Scientist: The target is a structural protein of prophage PssSM-02.

Target sequence: MSAFYGRTAETALRLITRFGQPVTIRDIKPGEYDPETGSSGPETVTEQTAQGILLDFTGLEFQNNSLIKQGDKKLKVAAQGLEWAPDLLNKVVIQGRTWSIVPPLKEINPAGTPILYELQVRS

Starting nanobody: QVQLVETGGGLVQPGGSLRLSCAASGFIFSHRGMGWARQVPGKGLEWVSYILVAGETKYQDSVKGRFTISRDNAKSTVYLQMNSLKPEDTAVYYCATGLKFTRDGVTADSWGQGTQVTVSS

A model of the two together, with the target as the first chain:
């Protein structure tokens, strides 16, 4: 079973790579407060490169979901190769443009092994 | 807080096998890549193997074909099956989250306490 879904994740990566583009997923953690100095240290930035395809929402999707704002995009991200699962606090950089992730964040994992993530992104 | 607890180390003869386990808590296990590193006597910390969120595995060349990393997300546990052990595999083995390879070595977001593996006649 897991071998079948492993091949499915590879297939999703292949298709997203063929039709999409590289994306950078950025995790930014605030600096820790140091009571001895009375100040916070610098932010910690961790990045990973993924493959993603950036899509428009359909008119029907806009009509059926008031949480989708004009300019929002749907980003499908291949799960294979990721070091961590994207979360709502991450940023996504695509062709030099930085996007925030807004709800919903969907993980497609039919047998507990993720194949892709579907993200709503806003600039 | 993140906790990683390794078990399964011990003394084994060359050619023998051991299975290391690492029980994880304090984070969403299935959302993070997991890995193993080792501290070889007289050397720095070196990576051994890692397994990513979607199950992709990687191995350092010296252990390819002999070691197998796996994970069980339901039990929040990562394993290292070590076969055909050699004296040069003697080390303290550490479980880790967020392994990164830099020019200066290997780092991680969190480490376990380590478990000793000794391969000796």

Colleague: Every structure and binding verdict here is computed rather than measured.

Scientist: What does the nanobody variant Leu52→Gly/Glu56→Asn/Lys100→Ile do?

Colleague: In CDR2, Leu52 rests against target Gly81, Leu82 and Glu83, while Glu56 grazes target Gln80 and Gly81. Lys100 in CDR3 brushes target Thr46. The variant is expected to be a far weaker binder than the start. It has no reliable placement on the target, perhaps partly because glycine removes the leucine's packing.

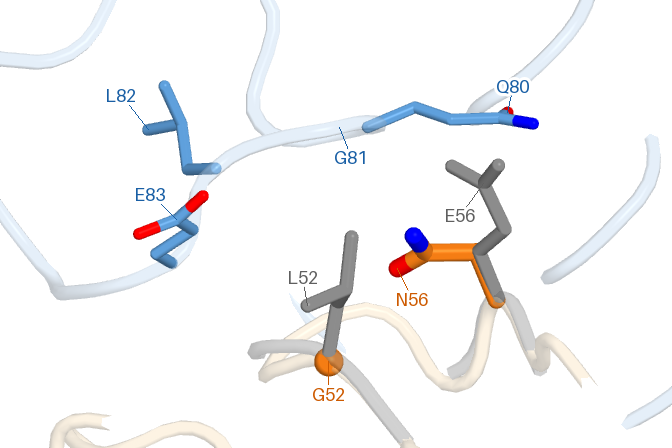
Glu56→Asn/Leu52→Gly is overlaid on the starting pose, with old side chains gray, new ones orange, and target Gln80, Gly81, Leu82 and Glu83 blue. These views use one predicted model apiece and draw its polar contacts as dashes; the discussion ignores those that don't recur across predictions.

Scientist: And Arg32→Leu/Gly33→Asn/Leu52→Phe?

Colleague: Leu52 lies on that target loop. In CDR1, Arg32 skims target Glu83 and Trp84, and Gly33 shares a backbone hydrogen bond with Glu83. A much weaker binder is expected. No dependable pose emerges; asparagine may crowd the closely paired backbones, though no swap is isolated.

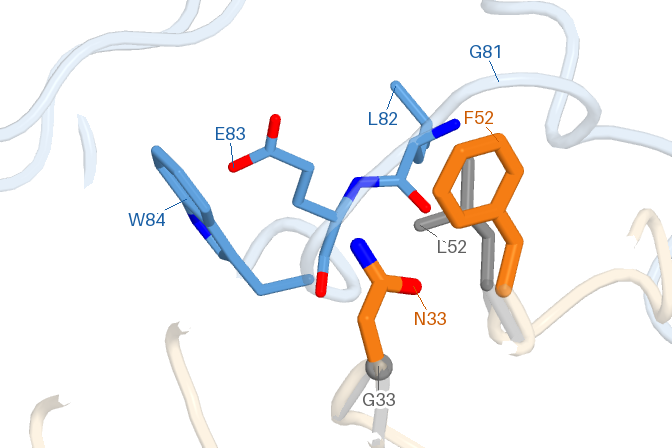
Leu52→Phe/Gly33→Asn is overlaid on the starting pose beside target Gly81 through Trp84.

Scientist: What about Arg32→Val/Leu52→Val/Lys100→Arg?

Colleague: Of these, only Leu52 sits firmly against the target. This variant is expected to bind far more weakly than the start. Its position is unresolved, but the shorter valine at 52 might fail to reach the loop.

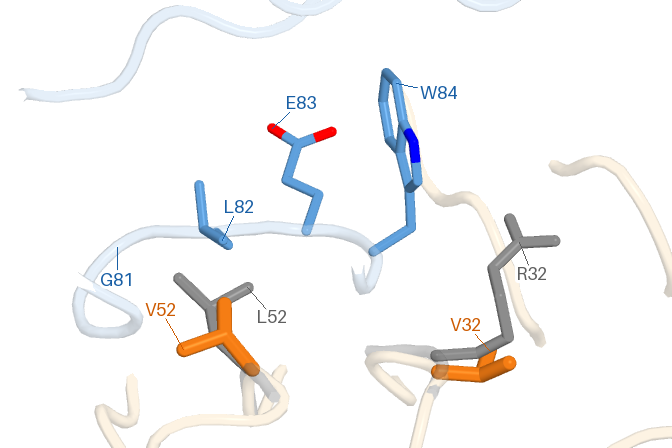
Leu52→Val/Arg32→Val is overlaid on the starting pose near target Gly81 through Trp84.

Scientist: How does His31→Tyr/Val53→Lys/Glu56→Tyr fare?

Colleague: His31 leans on target Ala85, and their backbones hydrogen-bond. Val53 bonds likewise to target Leu82 and nestles against target Trp84, while Glu56 is peripheral. The prediction is a far weaker binder, with no trustworthy pose. A charged lysine may suit the valine's nonpolar surroundings poorly.

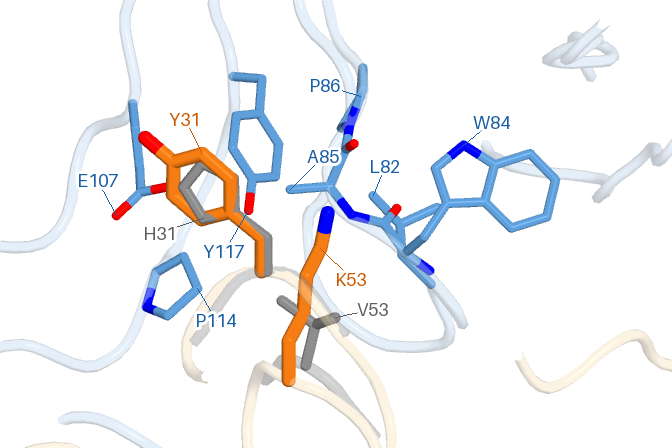
Val53→Lys/His31→Tyr is overlaid on the starting pose near target Leu82, Trp84 and Ala85.

Scientist: And Leu99→Ile/Lys100→Glu, in CDR3?

Colleague: Leu99 only grazes target Glu83, as Lys100 does target Thr46. A much weaker binder is expected, so the start remains the running best. The variant cannot be placed reliably, and those faint contacts don't explain the loss.

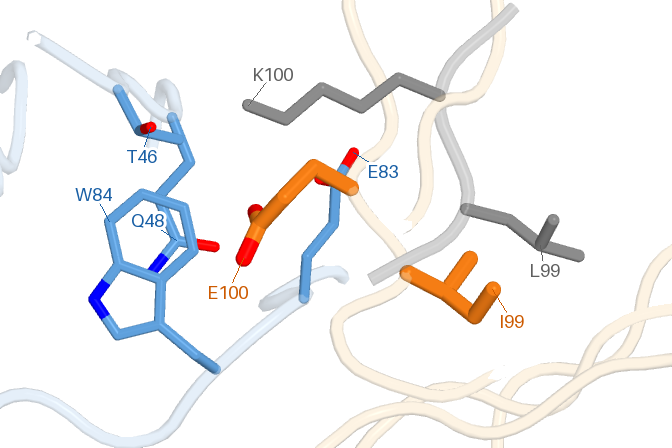
Lys100→Glu/Leu99→Ile is overlaid on the starting pose near target Thr46, Gln48, Glu83 and Trp84.

Scientist: What comes of Arg32→Thr/Gly33→Phe/Ala54→Val?

Colleague: Arg32 makes glancing contact, Gly33 bonds to target Glu83, and Ala54 in CDR2 fits against target Ala79 and Gln80. This is expected to be a far weaker binder. No clear pose results, possibly because bulkier side chains obstruct a close approach.

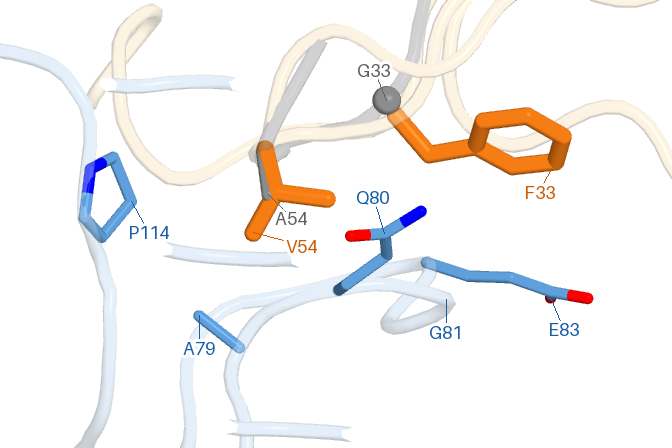
Ala54→Val/Gly33→Phe is overlaid on the starting pose near target Ala79, Gln80 and Glu83.

Scientist: And Glu56→Asp/Leu99→Phe/Asp109→Glu?

Colleague: Glu56 and Leu99 skim the target loop, and Asp109 in CDR3 has no lasting contact. The variant is expected to be a stronger binder and becomes the running best, carrying all three swaps forward. Asp56 settles against target Gln80 and hydrogen-bonds to the backbone of target Gly81. Glu109 forms a salt bridge with target Lys29, while Phe99 only brushes Glu83. Plausibly the shorter acid fits the loop and the longer one reaches the lysine, but neither can be credited alone.

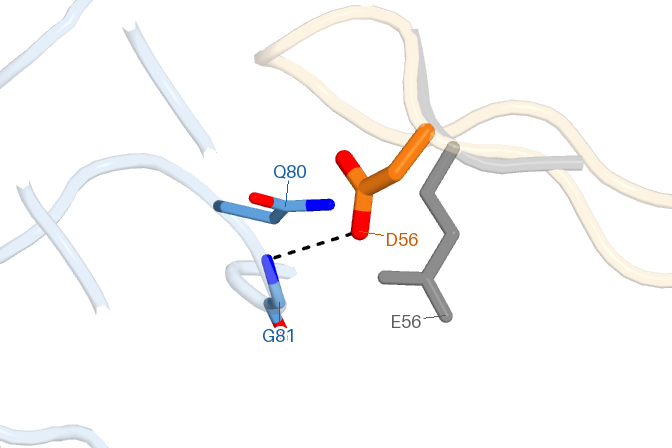
Glu56→Asp is shown with target Gln80 and Gly81.

Scientist: What about Leu52→Phe/Lys100→Gly?

Colleague: Leu52 covers target Gly81 through Glu83, and Lys100 lightly meets target Thr46. Expected binding is about the same, so the running best stays. Phe52 covers the same residues, and Gly100 has no persistent contact. Another large hydrophobic residue seems acceptable at 52, which points suspicion at the CDR1 swaps in the earlier Phe52 variant.

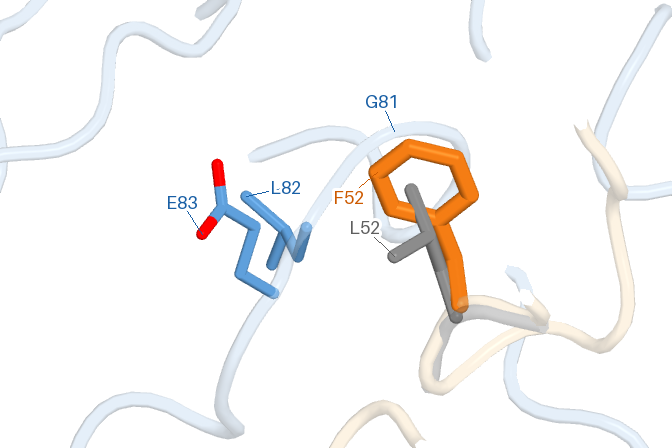
Leu52→Phe is shown with target Gly81, Leu82 and Glu83.

Scientist: And Gly33→Gln/Leu52→Gln/Asp56→Asn?

Colleague: All three hold the target loop: Gly33 bonds to Glu83, Asp56 bonds to Gly81, and Leu52 supplies packing. A far weaker binder than the running best is expected. There is no credible pose, so crowding at 33, polarity at 52 and lost charge at 56 all remain possible causes.

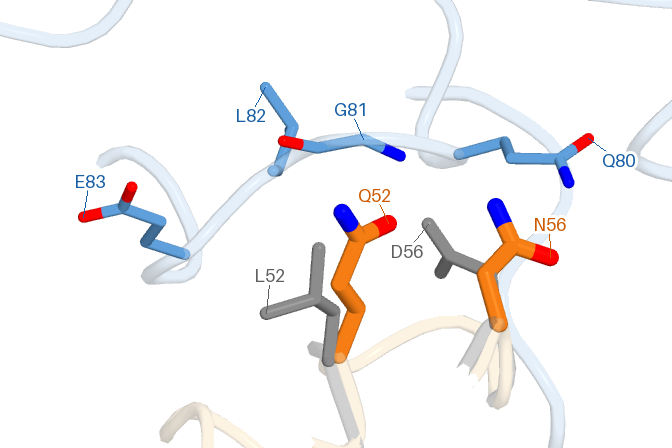
Leu52→Gln/Asp56→Asn is overlaid on the earlier pose beside target Gln80 through Glu83.

Scientist: How about Leu52→Pro/Asp56→Asn/Lys100→Arg?

Colleague: Leu52 and Asp56 both meet target Gly81, while Lys100 hardly reaches target Thr46. This variant is expected to bind much more weakly. Its placement is uncertain; proline, with its restricted backbone, could distort CDR2 beside the hydrogen-bonding Val53.

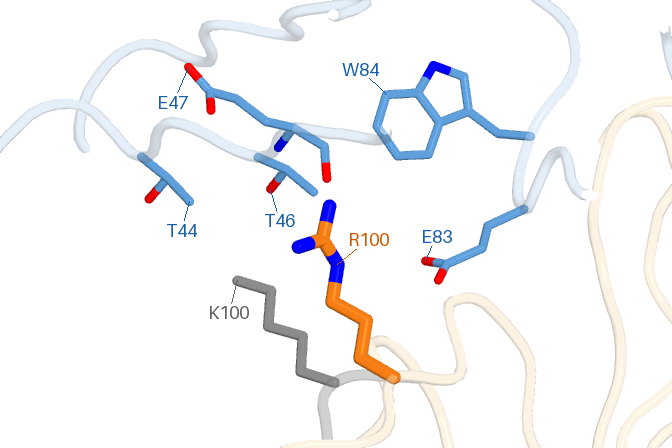
Lys100→Arg is overlaid on the earlier pose near target Thr46, Glu47, Glu83 and Trp84.

Scientist: And Leu52→Pro/Gly55→Thr?

Colleague: Leu52 lies along the target loop, whereas Gly55, also in CDR2, has no stable partner. Again a far weaker binder is expected, without a settled pose. Proline is a shared suspect, though threonine could also strain a turn that glycine makes easily.

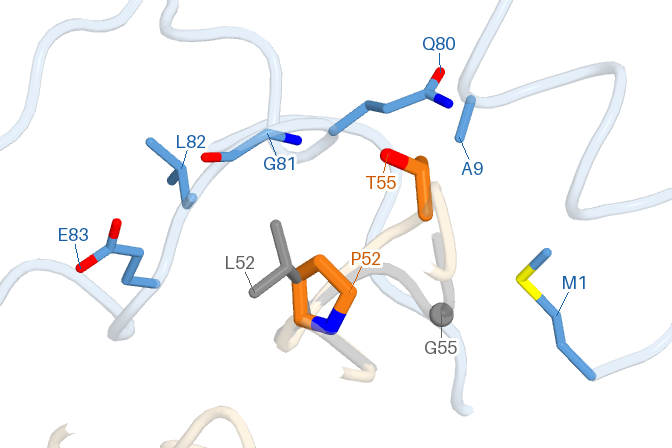
Leu52→Pro/Gly55→Thr is overlaid on the earlier pose near target Met1 and Gln80 through Glu83.

Scientist: What does Gly55→Trp/Glu109→Phe do?

Colleague: Gly55 holds nothing on the target, and Glu109 pairs with target Lys29. The prediction is a comparable binder, and neither swap is kept. Trp55 lies against target Met1 and Thr113, while Phe109 loses the salt bridge. The new packing may offset that loss, or both may matter little.

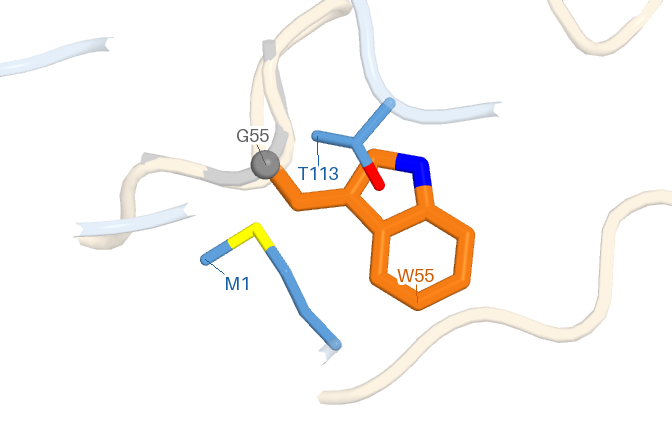
Gly55→Trp is shown with target Met1 and Thr113.

Scientist: And Gly33→Glu/Gly55→Thr?

Colleague: Gly33 pairs with the backbone of target Glu83, and Gly55 is unengaged. A much weaker binder is expected. No pose is convincing, but glutamate might crowd and repel Glu83. Since tryptophan seems tolerated at 55, any harm from threonine there would more likely reflect branching than size.

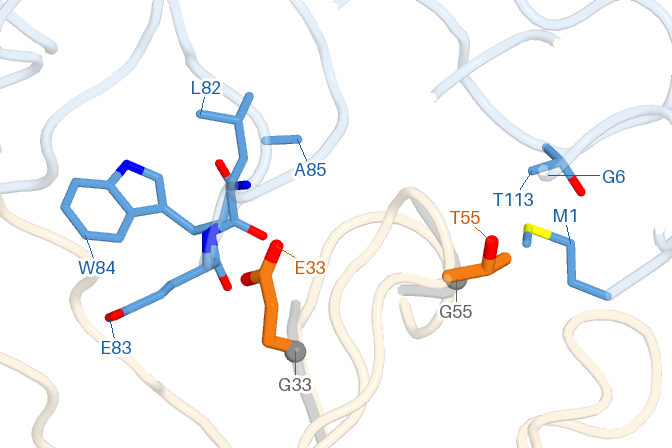
Gly33→Glu/Gly55→Thr is overlaid on the earlier pose near target Met1, Glu83, Trp84 and Thr113.

Scientist: What about Gly33→Ala/Lys100→Gly?

Colleague: Gly33 has that bond to target Glu83, and Lys100 brushes target Thr46. A stronger binder is expected, and both swaps join the running best. Ala33 keeps the bond and adds packing against Glu83, which also hydrogen-bonds to the Gly100 backbone. Leu52 loses its Glu83 contact, but Phe99 gains target Asp27, Lys29 and Thr46. A methyl may fill a small space while glycine lets CDR3 settle closer. Gly100 brings no evident gain alongside Phe52, so alanine or the combination may be responsible.

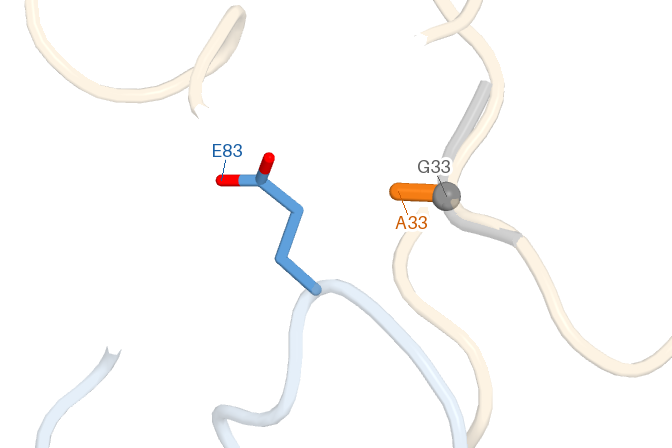
Gly33→Ala is shown with target Glu83.

Scientist: And Asp56→Asn/Phe99→Leu/Gly100→Ile?

Colleague: Asp56 holds target Gln80 and Gly81, Phe99 rests on target Asp27, Lys29, Thr46 and Trp84, and Gly100 bonds to target Glu83. The variant is expected to be a far weaker binder than the running best. It lacks a reliable pose. Leucine may cover less surface and isoleucine may restrict the backbone, while Asn56 remains a suspect that is never tested alone.

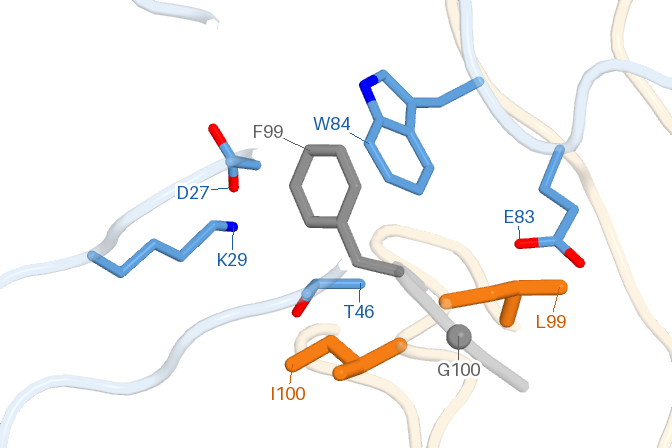
Phe99→Leu/Gly100→Ile is shown with target Asp27, Lys29, Thr46, Glu83 and Trp84.

Scientist: Which design is best overall?

Colleague: The one carrying Gly33→Ala/Glu56→Asp/Leu99→Phe/Lys100→Gly/Asp109→Glu. It is expected to be a far stronger binder than the start, with moderate confidence in its modelled interface.

Its sequence: QVQLVETGGGLVQPGGSLRLSCAASGFIFSHRAMGWARQVPGKGLEWVSYILVAGDTKYQDSVKGRFTISRDNAKSTVYLQMNSLKPEDTAVYYCATGFGFTRDGVTAESWGQGTQVTVSS

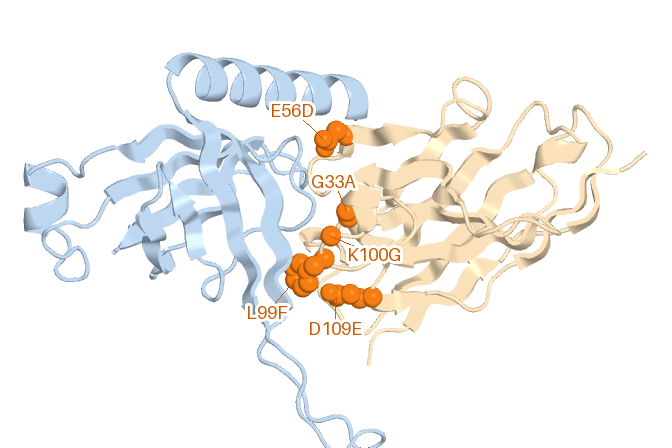
The whole complex shows the target pale blue, the binder pale orange, and side chains differing from the start as orange spheres.

Scientist: What does this target want from a binder?

Colleague: The predictions favor a close fit along the target loop from Ala79 to Ala85, with backbone hydrogen bonds from binder His31, Ala33 and Val53. They favor small residues at 33 and 54, leucine or phenylalanine at 52, nonpolar valine at 53, and aspartate at 56.

In CDR3, they favor an aromatic ring at 99 and glycine at 100. The backbones of Gly100 and Phe101 join Thr102 in hydrogen-bonding to target Glu83, and binder Arg103 bonds to the backbone of target Glu47. Glu109 reaches target Lys29, although that bridge appears dispensable when Trp55 is present.

They disfavor variants with residues larger than alanine at 33, small or polar residues or proline at 52, threonine at 55, or asparagine at 56. Those swaps always come with others, so each warning is an inference.